Engineer: The target is a nucleotidyltransferase family protein: MILSQELIHIVNAMANEGIAYAVCGGFAVGLHGYPRMTFDLDLLIQESDVGRFAAAVRPLGFDVVAGTFAFRRGTPQETRFWRVSKHDGPDHLVLDALLVTPVFEKVWQTRQRMEFDGHEVWVVSRDGLAIMKTLSGRAKDLADLKNLGILPGDEEQPEPV

The starting nanobody, numbered sequentially rather than by an antibody scheme, is: QVQLQESGGGLEQPGGSLRLSCATSGVSDSLEEVGWYRQAPGKQRELVATFTSDGDPAYADFVEGRFTISRDNAKNTVYLQMNGLRPEDTAVYYCHALVFNSAKGVIRTYWGQGTQVTVSS

The two are predicted to dock like this:
């Protein structure tokens, strides 16, 4: 499985079905000019589109459904995912559909088009990435923010929420 | 080679509790995700709870706060504390791991053999 080829197949399927989306996560960091090794695909979609999304990606081999699950359940920072996987023998590709909730509304509204390898791709903006990675707050997310020039290196930083 | 060994299943009454354990061994690369799936007779496997590599735990909606996933890295063990058990929780519970294979740049999946949980009325 080649991650960029899998992404192209997915976004073409989204376009063919008229399903709005935005690429996010580690692949989006690369599209914004700071590539790093990443091993899964993350898309932001409307919750009402999960059924259409599932049907659109199933012919591409994404047919092992894990279902909907949530991080930080019951808090204002709750993040909901619908997950499906594609297998190639022992190899495993996770496709996470992050669901647009109030905390991601600005991320959704600011999504932008890019061209990638001759294909139109919708991607979260740099500001959108900042919102998503600030909410997650993992070491690799903070490193991404610094590499993208979003976090200053020498300033006092606000306390994490 | 990666091995996952579940334990702690058994028979319990509604409202009771069980603690499942999953011992992991043979992980020479990065453990990206570890957690629990379940499969009831005649149903597909479904995610129960998982830990990502350094993130918060995540839970399926049907858990409704009754189960808690935790880990002890010194023992290479992941736990599922199951409280408020219901008859519909009856299933085989499988430990599941996603391991990054650095030589090939891909994620590989591994399953335990499963442990039976039965909740009677």
């Amino acid at each position: 499985m080649i991650l960029s080829q899998e992404l192209i197949h997915i976004v073409n399927a989204m376009a063919n079905e008229g399903i709005a989306y935005a690429v996010c996560g580690g692949f989006a960091v690369g599209l914004h000019g700071y590539p790093r090794m990443t091993f899964d695909l993350d898309l932001l979609i409307q919750e009402s589109d999960v059924g259409r999304f599932a049907a659109a990606v199933r012919p591409l081999g994404f047919d092992v459904v894990a279902g909907t699950f949530a991080f930080r359940r019951g808090t204002p920072q709750e993040t909901r995912f619908w997950r499906v996987s594609k297998h190639d023998g022992p190899d495993h590709l996770v496709l996470d559909a992050l669901l647009v909730t109030p905390v991601f509304e600005k991320v959704w509204q600011t999504r932008q088009r890019m061209e990638f390898d001759g294909h139109e791709v919708w991607v979260v903006s740099r500001d959108g990435l900042a919102i998503m990675k600030t909410l997650s707050g993992r070491a690799k997310d903070l490193a991404d923010l610094k590499n993208l020039g979003i976090l200053p290196g020498d300033e006092e930083q606000p306390e994490p929420v | 080679q990666v091995q996952l060994q579940e334990s702690g299943g058994g028979l319990e009454q509604p409202g009771g509790s069980l603690r499942l354990s999953c011992a992991t061994s043979g992980v020479s690369d990065s453990l990206e995700e570890v957690g629990w799936y379940r499969q009831a007779p005649g149903k597909q496997r479904e995610l129960v709870a998982t830990f990502t590599s350094d993130g918060d735990p995540a839970y399926a909606d049907f858990v409704e706060g009754r189960f808690t996933i935790s880990r002890d890295n010194a023992k290479n063990t992941v736990y599922l504390q199951m409280n408020g058990l219901r008859p519909e929780d009856t299933a085989v519970y499988y430990c599941h791991a996603l391991v990054f294979n650095s030589a090939k740049g891909v994620i590989r999946t591994y399953w335990g053999q499963g442990t039976q949980v039965t909740v009677s009325s």

Analyst: All structures and outcomes here come from prediction, not from measurement.

Engineer: The first candidate is p.Glu33Ser. In the binder's CDR1, Glu33 forms a salt bridge with target Arg83. What happens?

Analyst: The change is predicted to be strongly deleterious, and the nanobody can no longer be placed reliably on the target. Serine is short and uncharged, so losing the salt bridge is the likely cause. The starting design remains the template, the design on which changes are made.

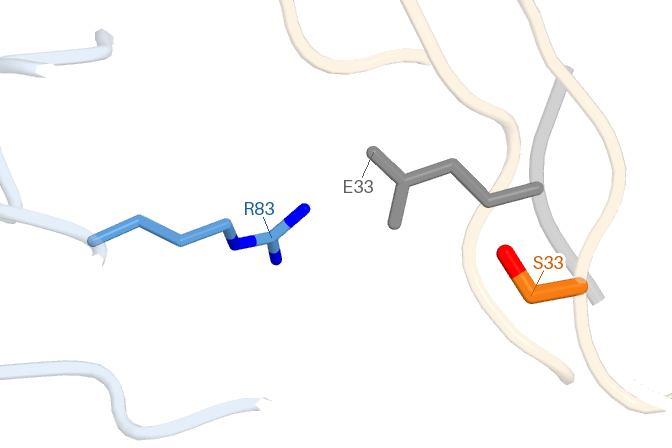
The p.Glu33Ser change is shown beside target Arg83, with the old side chain gray, the new one orange and the target blue. Throughout, dashed lines are the polar contacts of just the one model drawn; the description keeps to bonds found in a majority of the models.

Engineer: What about p.Asp29Ser/p.Thr109Leu? Asp29 in CDR1 has no stable partner, while Thr109 in CDR3 rests against target His92.

Analyst: Predicted binding is essentially unchanged, so the template stays. Ser29 also lacks a partner, and Leu109 still meets His92. Elsewhere, binder Ala58 picks up target Phe81 while binder Thr52 leaves target Phe71. The more hydrophobic leucine apparently adds little here.

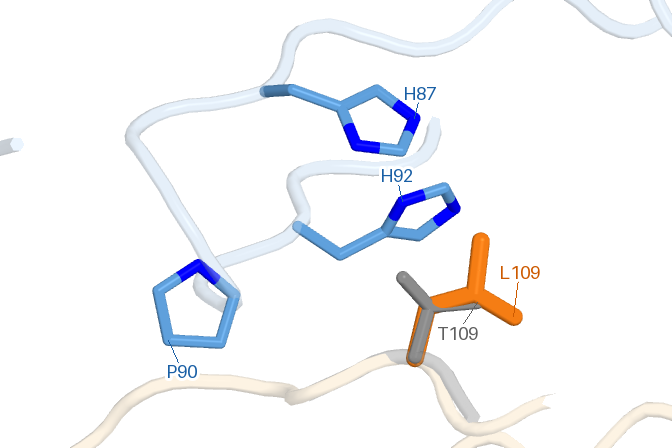
The p.Thr109Leu change is shown with target His87, Pro90 and His92.

Engineer: Next is p.Asp54Leu/p.Asp56Gly/p.Pro57Phe/p.Leu98Ile. In CDR2, Asp54 lies against target Arg138, Asp56 touches target Phe71 and pairs with Arg72, and Pro57 grazes target Ala70 and Phe71. Leu98 in CDR3 brushes target His92 and Val94.

Analyst: This candidate is predicted to bind far worse, with no dependable binding mode, and is dropped. Removing two acids beside target arginines plausibly costs electrostatic attraction, but the four changes cannot be separated.

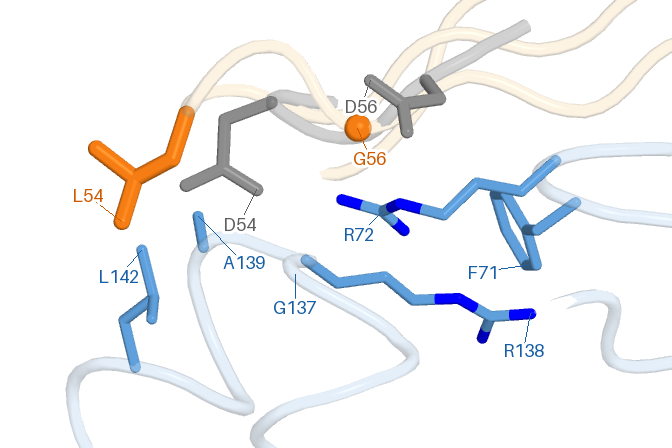
The p.Asp54Leu/p.Asp56Gly changes are shown near target Phe71, Arg72 and Arg138.

Engineer: How does p.Glu33Trp/p.Gly105Asn fare? Glu33 pairs with target Arg83, and Gly105 in CDR3 only skims target Phe39.

Analyst: Predicted binding is greatly reduced, and the template stands. The complex is too uncertain to assign contacts. Tryptophan can stack against arginine, but it is bulky and cannot form a salt bridge. That fits the serine result, although Asn105 may contribute.

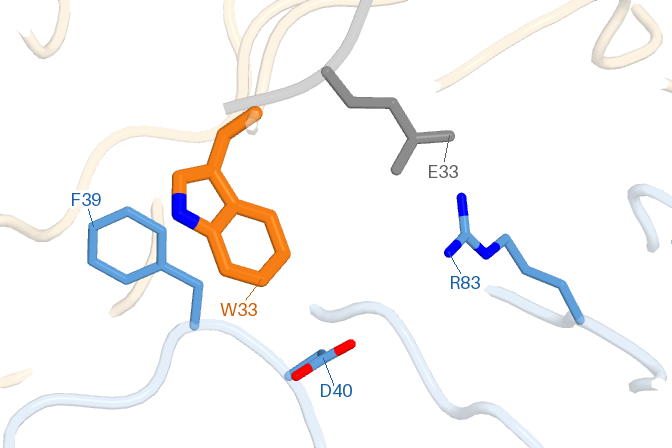
The p.Glu33Trp change is shown with target Phe39, Asp40 and Arg83.

Engineer: And p.Pro57Thr/p.Gly105Tyr? Both old residues make only glancing contact, Pro57 with target Ala70 and Phe71, and Gly105 with target Phe39.

Analyst: The predicted effect is positive, and both changes enter the template. Thr57 stays at the fringe, near target Ala70, Phe71 and Arg72, while Tyr105 lies against target Met37. An aromatic ring can cover methionine surface that glycine cannot, which may explain the gain, though replacing proline could also relax CDR2.

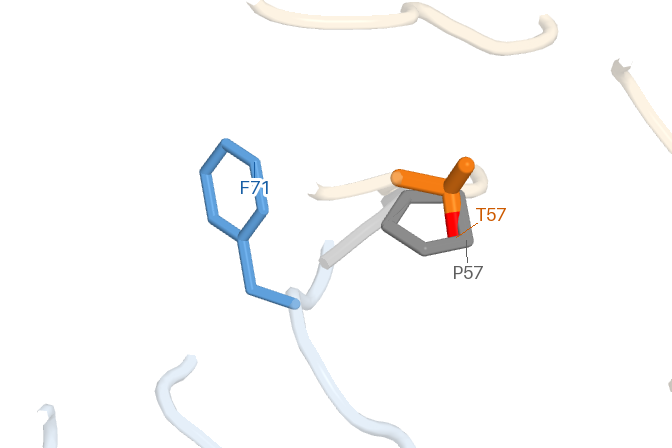
The p.Pro57Thr change is shown beside target Phe71.

Engineer: Tyr59 in CDR2 shares a backbone-to-backbone hydrogen bond with target Ala70. What does p.Tyr59Lys do?

Analyst: It is expected to reduce affinity, so it is not kept. Lys59 retains the Ala70 bond and adds a backbone hydrogen bond with target Arg73. However, it also brings a positive charge near that arginine, and repulsion may outweigh the extra bond.

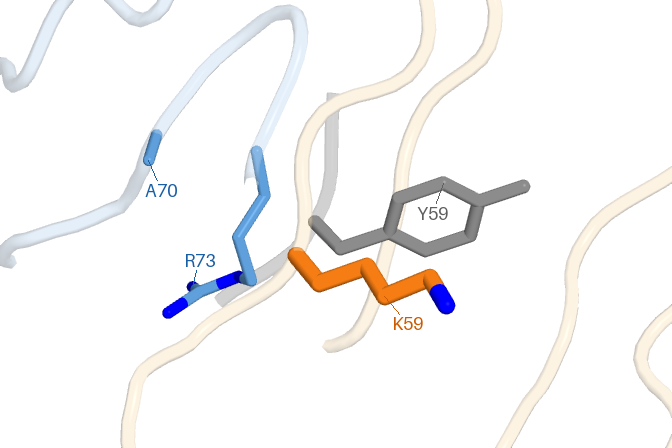
The p.Tyr59Lys change is shown with target Ala70 and Arg73.

Engineer: What about p.Tyr59Ile, again replacing the tyrosine whose backbone pairs with target Ala70?

Analyst: This is predicted to be deleterious, and the template keeps tyrosine. Ile59 makes a backbone hydrogen bond with target Arg73, and binder Asp61 gains one with target Thr68, but the Ala70 bond disappears. Isoleucine branches close to the backbone and may disturb the fit along this target strand.

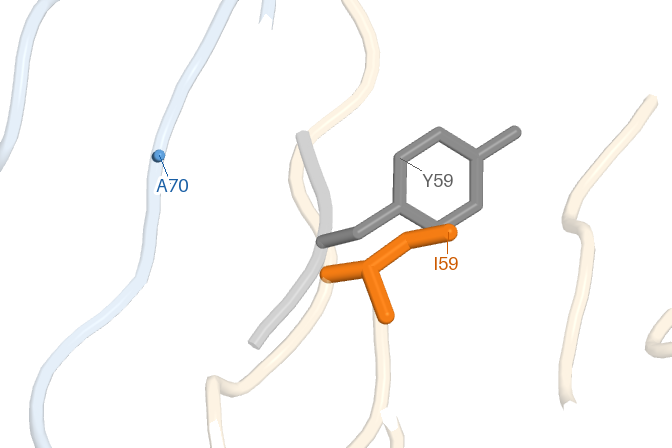
The p.Tyr59Ile change is shown beside target Ala70.

Engineer: Next comes p.Glu33Gln/p.Val106Tyr. Glu33 has its salt bridge with target Arg83, and Val106 in CDR3 sits against target Asp91.

Analyst: The predicted effect is strongly negative, and neither change is kept. No trustworthy arrangement of the complex emerges. Glutamine has nearly the shape of glutamate without its charge, which again suggests that the charge matters. The larger Tyr106 could also be responsible.

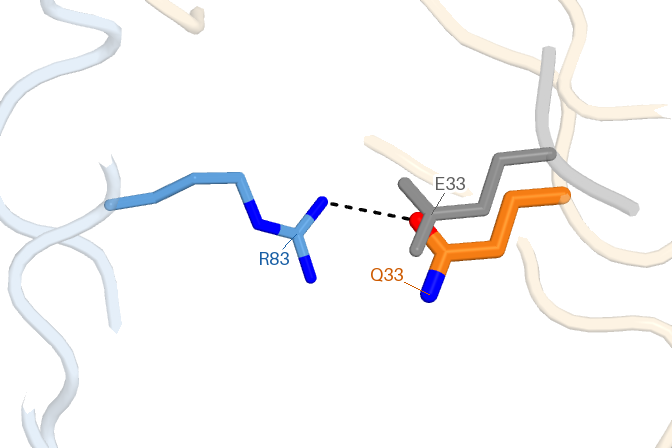
The p.Glu33Gln change is shown beside target Arg83.

Engineer: Consider p.Thr52Asp/p.Asp56Tyr/p.Ala58Leu/p.Arg108Ser. In CDR2, Thr52, Asp56 and Ala58 all touch target Phe71, with Asp56 also bridging to target Arg72 and Ala58 meeting target Phe69. Arg108 in CDR3 rests on target Pro90 and pairs with Asp91.

Analyst: Predicted binding is sharply reduced, leaving the template as it is. The nanobody's position is unresolved, so new contacts cannot be read. Giving up salt bridges in both loops is a plausible cause, but no single change can be blamed.

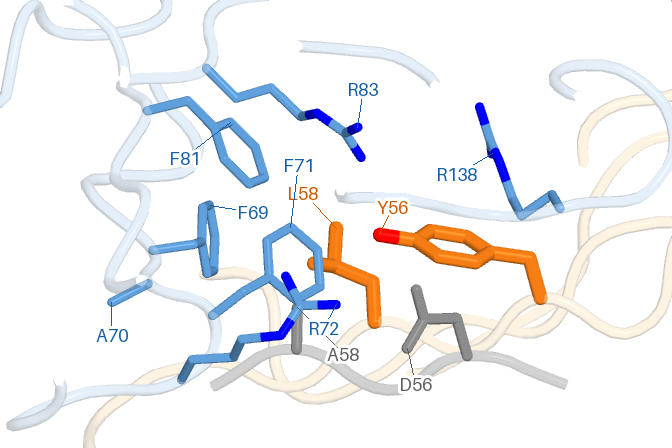
The p.Asp56Tyr/p.Ala58Leu changes are shown near target Phe69, Phe71, Arg72 and Phe81.

Engineer: Binder Tyr105 lies against target Met37. How does p.Tyr105Arg compare?

Analyst: It is predicted to be neutral, and Tyr105 stays. Arg105 also contacts Met37, perhaps through the hydrocarbon part of its side chain. Reach may matter more than aromaticity at this position.

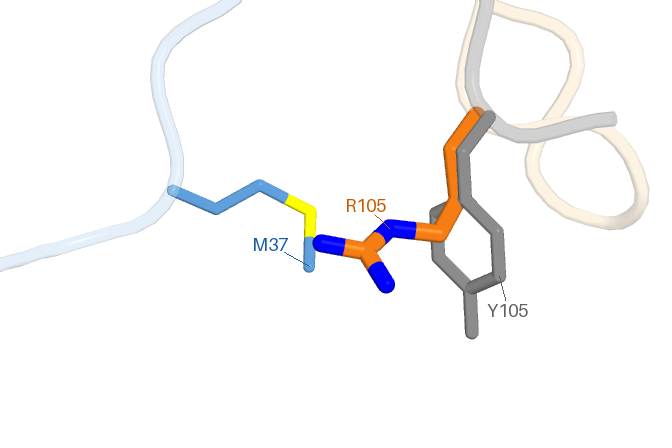
The p.Tyr105Arg change is shown beside target Met37.

Engineer: What does p.Tyr59Asp do? The template's tyrosine still has its backbone bond with target Ala70.

Analyst: It is expected to enhance affinity and joins the template. Asp59 preserves the Ala70 bond and engages target Arg73 through packing, a backbone hydrogen bond and a salt bridge. Lysine and isoleucine also make a backbone bond with Arg73, so the complementary charge is the likelier source of the gain.

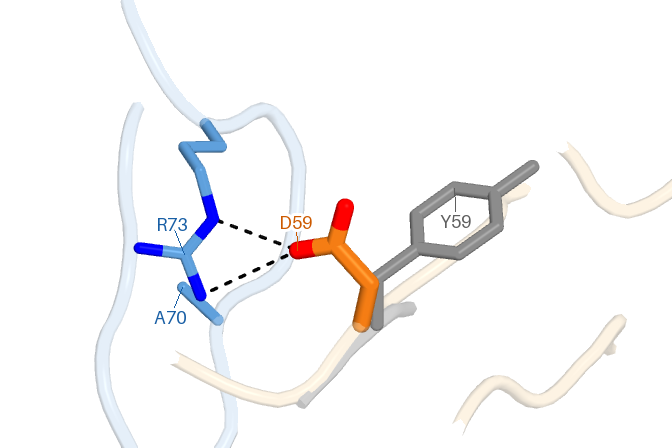
The p.Tyr59Asp change is shown with target Ala70 and Arg73.

Engineer: In CDR3, Ile107 touches target Phe39 and His92, and pairs its backbone with that of His92. What about p.Ile107Leu?

Analyst: Predicted binding is about unchanged, so the template keeps isoleucine. Leu107 makes the same contacts. The site seems to accept either hydrophobic shape without upsetting the backbone bond.

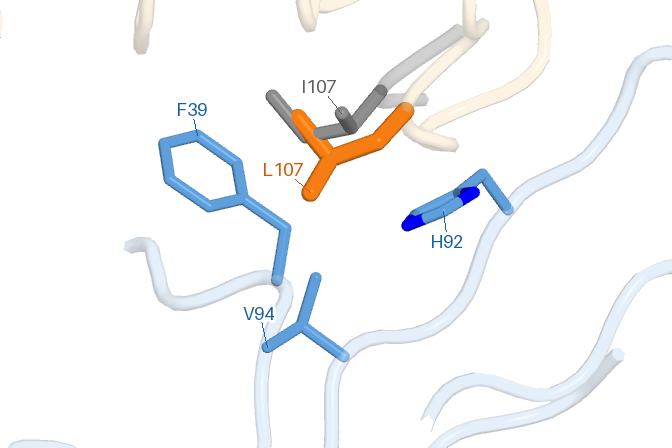
The p.Ile107Leu change is shown with target Phe39, His92 and Val94.

Engineer: And p.Ala58Phe? Binder Ala58 sits against target Phe69 and Phe71.

Analyst: This candidate is predicted to bind better and becomes the template. Phe58 keeps both partners and reaches target Phe81 and Arg83. Binder Ala60 gains contact with Phe69, while binder Tyr37 and Thr52 lose target Ala66 and Phe71, respectively. The ring probably fills the aromatic patch well enough to outweigh those losses.

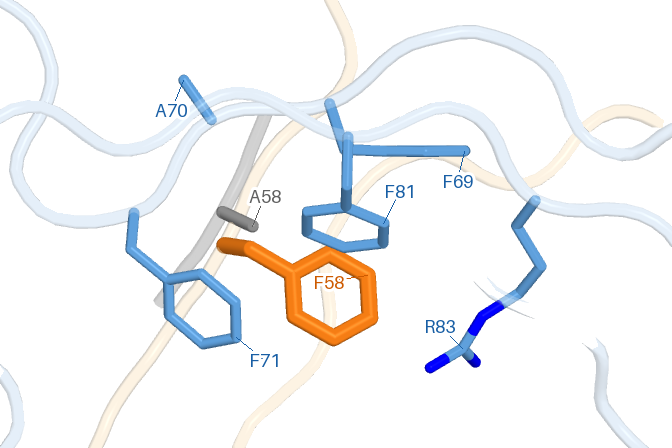
The p.Ala58Phe change is shown among target Phe69, Phe71, Phe81 and Arg83.

Engineer: Next is p.Asp56Glu/p.Leu98Thr/p.Phe100Leu/p.Ile107Leu. Asp56 touches target Phe71 and pairs with Arg72. In CDR3, Leu98 now rests on target His92, Phe100 on target Met37 and Phe39, and Ile107 on Phe39 and His92, alongside its backbone bond.

Analyst: The combination is predicted to be beneficial, and all four changes carry forward. Glu56 keeps the same partners, Thr98 only brushes His92, and Leu100 holds Phe39 but not Met37. Leu107 trades Phe39 for target Val94 and adds backbone hydrogen bonding with His92. Binder Lys104 now forms a salt bridge with target Asp91, and binder Tyr105 reaches Phe39.

Smaller side chains may let CDR3 settle differently. Since p.Ile107Leu alone is predicted to be neutral on an earlier template, the gain probably depends on the other changes or their combination.

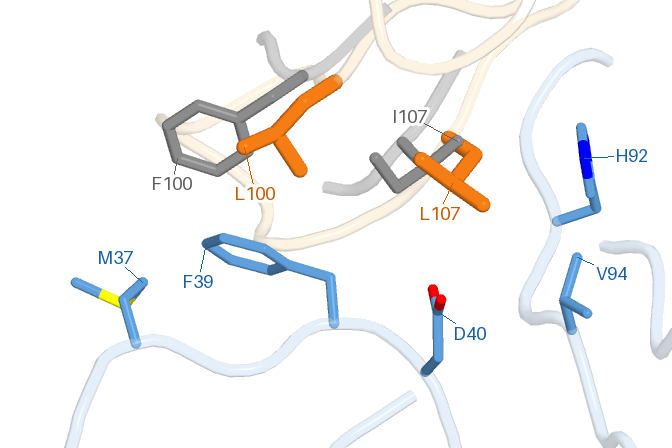
The p.Phe100Leu/p.Ile107Leu changes are shown near target Met37, Phe39, His92 and Val94.

Engineer: How about p.Glu56Asp/p.Phe58Met? Glu56 meets target Phe71 and Arg72, while Phe58 lies against target Phe69, Phe71 and Phe81.

Analyst: It is predicted to bind much worse, so the template stands. Asp56 retains the packing and the salt bridge, but Met58 loses Phe69, and binder Leu107 loses its added backbone bond with target His92. Poorer coverage of the aromatic patch is a likely reason, although the shorter acid may also matter.

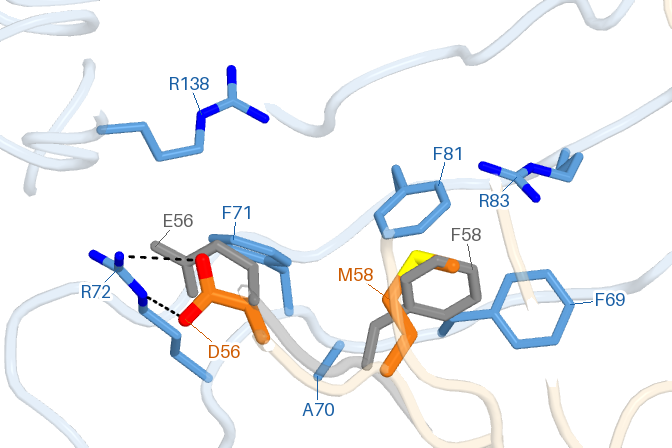
The p.Glu56Asp/p.Phe58Met changes are shown near target Phe69, Phe71, Arg72 and Phe81.

Engineer: Which design comes out best overall?

Analyst: The one carrying p.Asp56Glu/p.Pro57Thr/p.Ala58Phe/p.Tyr59Asp/p.Leu98Thr/p.Phe100Leu/p.Gly105Tyr/p.Ile107Leu. It is predicted to bind far better than the starting nanobody, and its interface is modelled with confidence.

Its sequence is: QVQLQESGGGLEQPGGSLRLSCATSGVSDSLEEVGWYRQAPGKQRELVATFTSDGETFDADFVEGRFTISRDNAKNTVYLQMNGLRPEDTAVYYCHATVLNSAKYVLRTYWGQGTQVTVSS

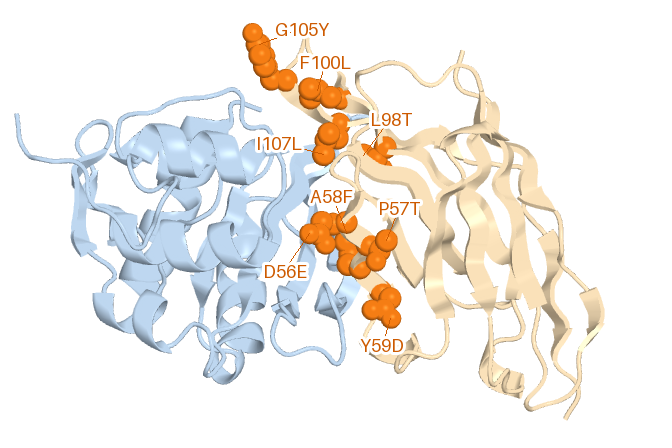
The whole final complex is shown with the target pale blue, the binder pale orange and the side chains that differ from the start as orange spheres.

Engineer: What does this target want from a binder?

Analyst: The predictions favor acidic side chains around an aromatic contact. Binder Glu33 pairs with target Arg83, Asp54 with target Arg138 and Lys140, Glu56 with target Arg72, Asp59 with target Arg73, and Asp61 with target Arg73 and Arg80. Binder Phe58 covers target Phe69, Phe71 and Phe81, while the backbones of Asp59 and Asp61 bond with target Ala70 and Thr68. Single changes most directly support acids at 33 and 59 and phenylalanine at 58.

In CDR3, the favored charge is reversed, with binder Lys104 and Arg108 pairing with target Asp91, though neither is tested alone. Binder Leu100 and Tyr105 cover target Phe39, and either tyrosine or arginine at 105 reaches target Met37. Leucine or isoleucine suits position 107, whose backbone pairs with target His92.

The predictions argue against removing the charge at 33 or placing lysine or isoleucine at 59. Less directly, because the evidence comes from combined changes, they also disfavor stripping the acids from CDR2, giving up Arg108, or replacing the ring at 58 with methionine.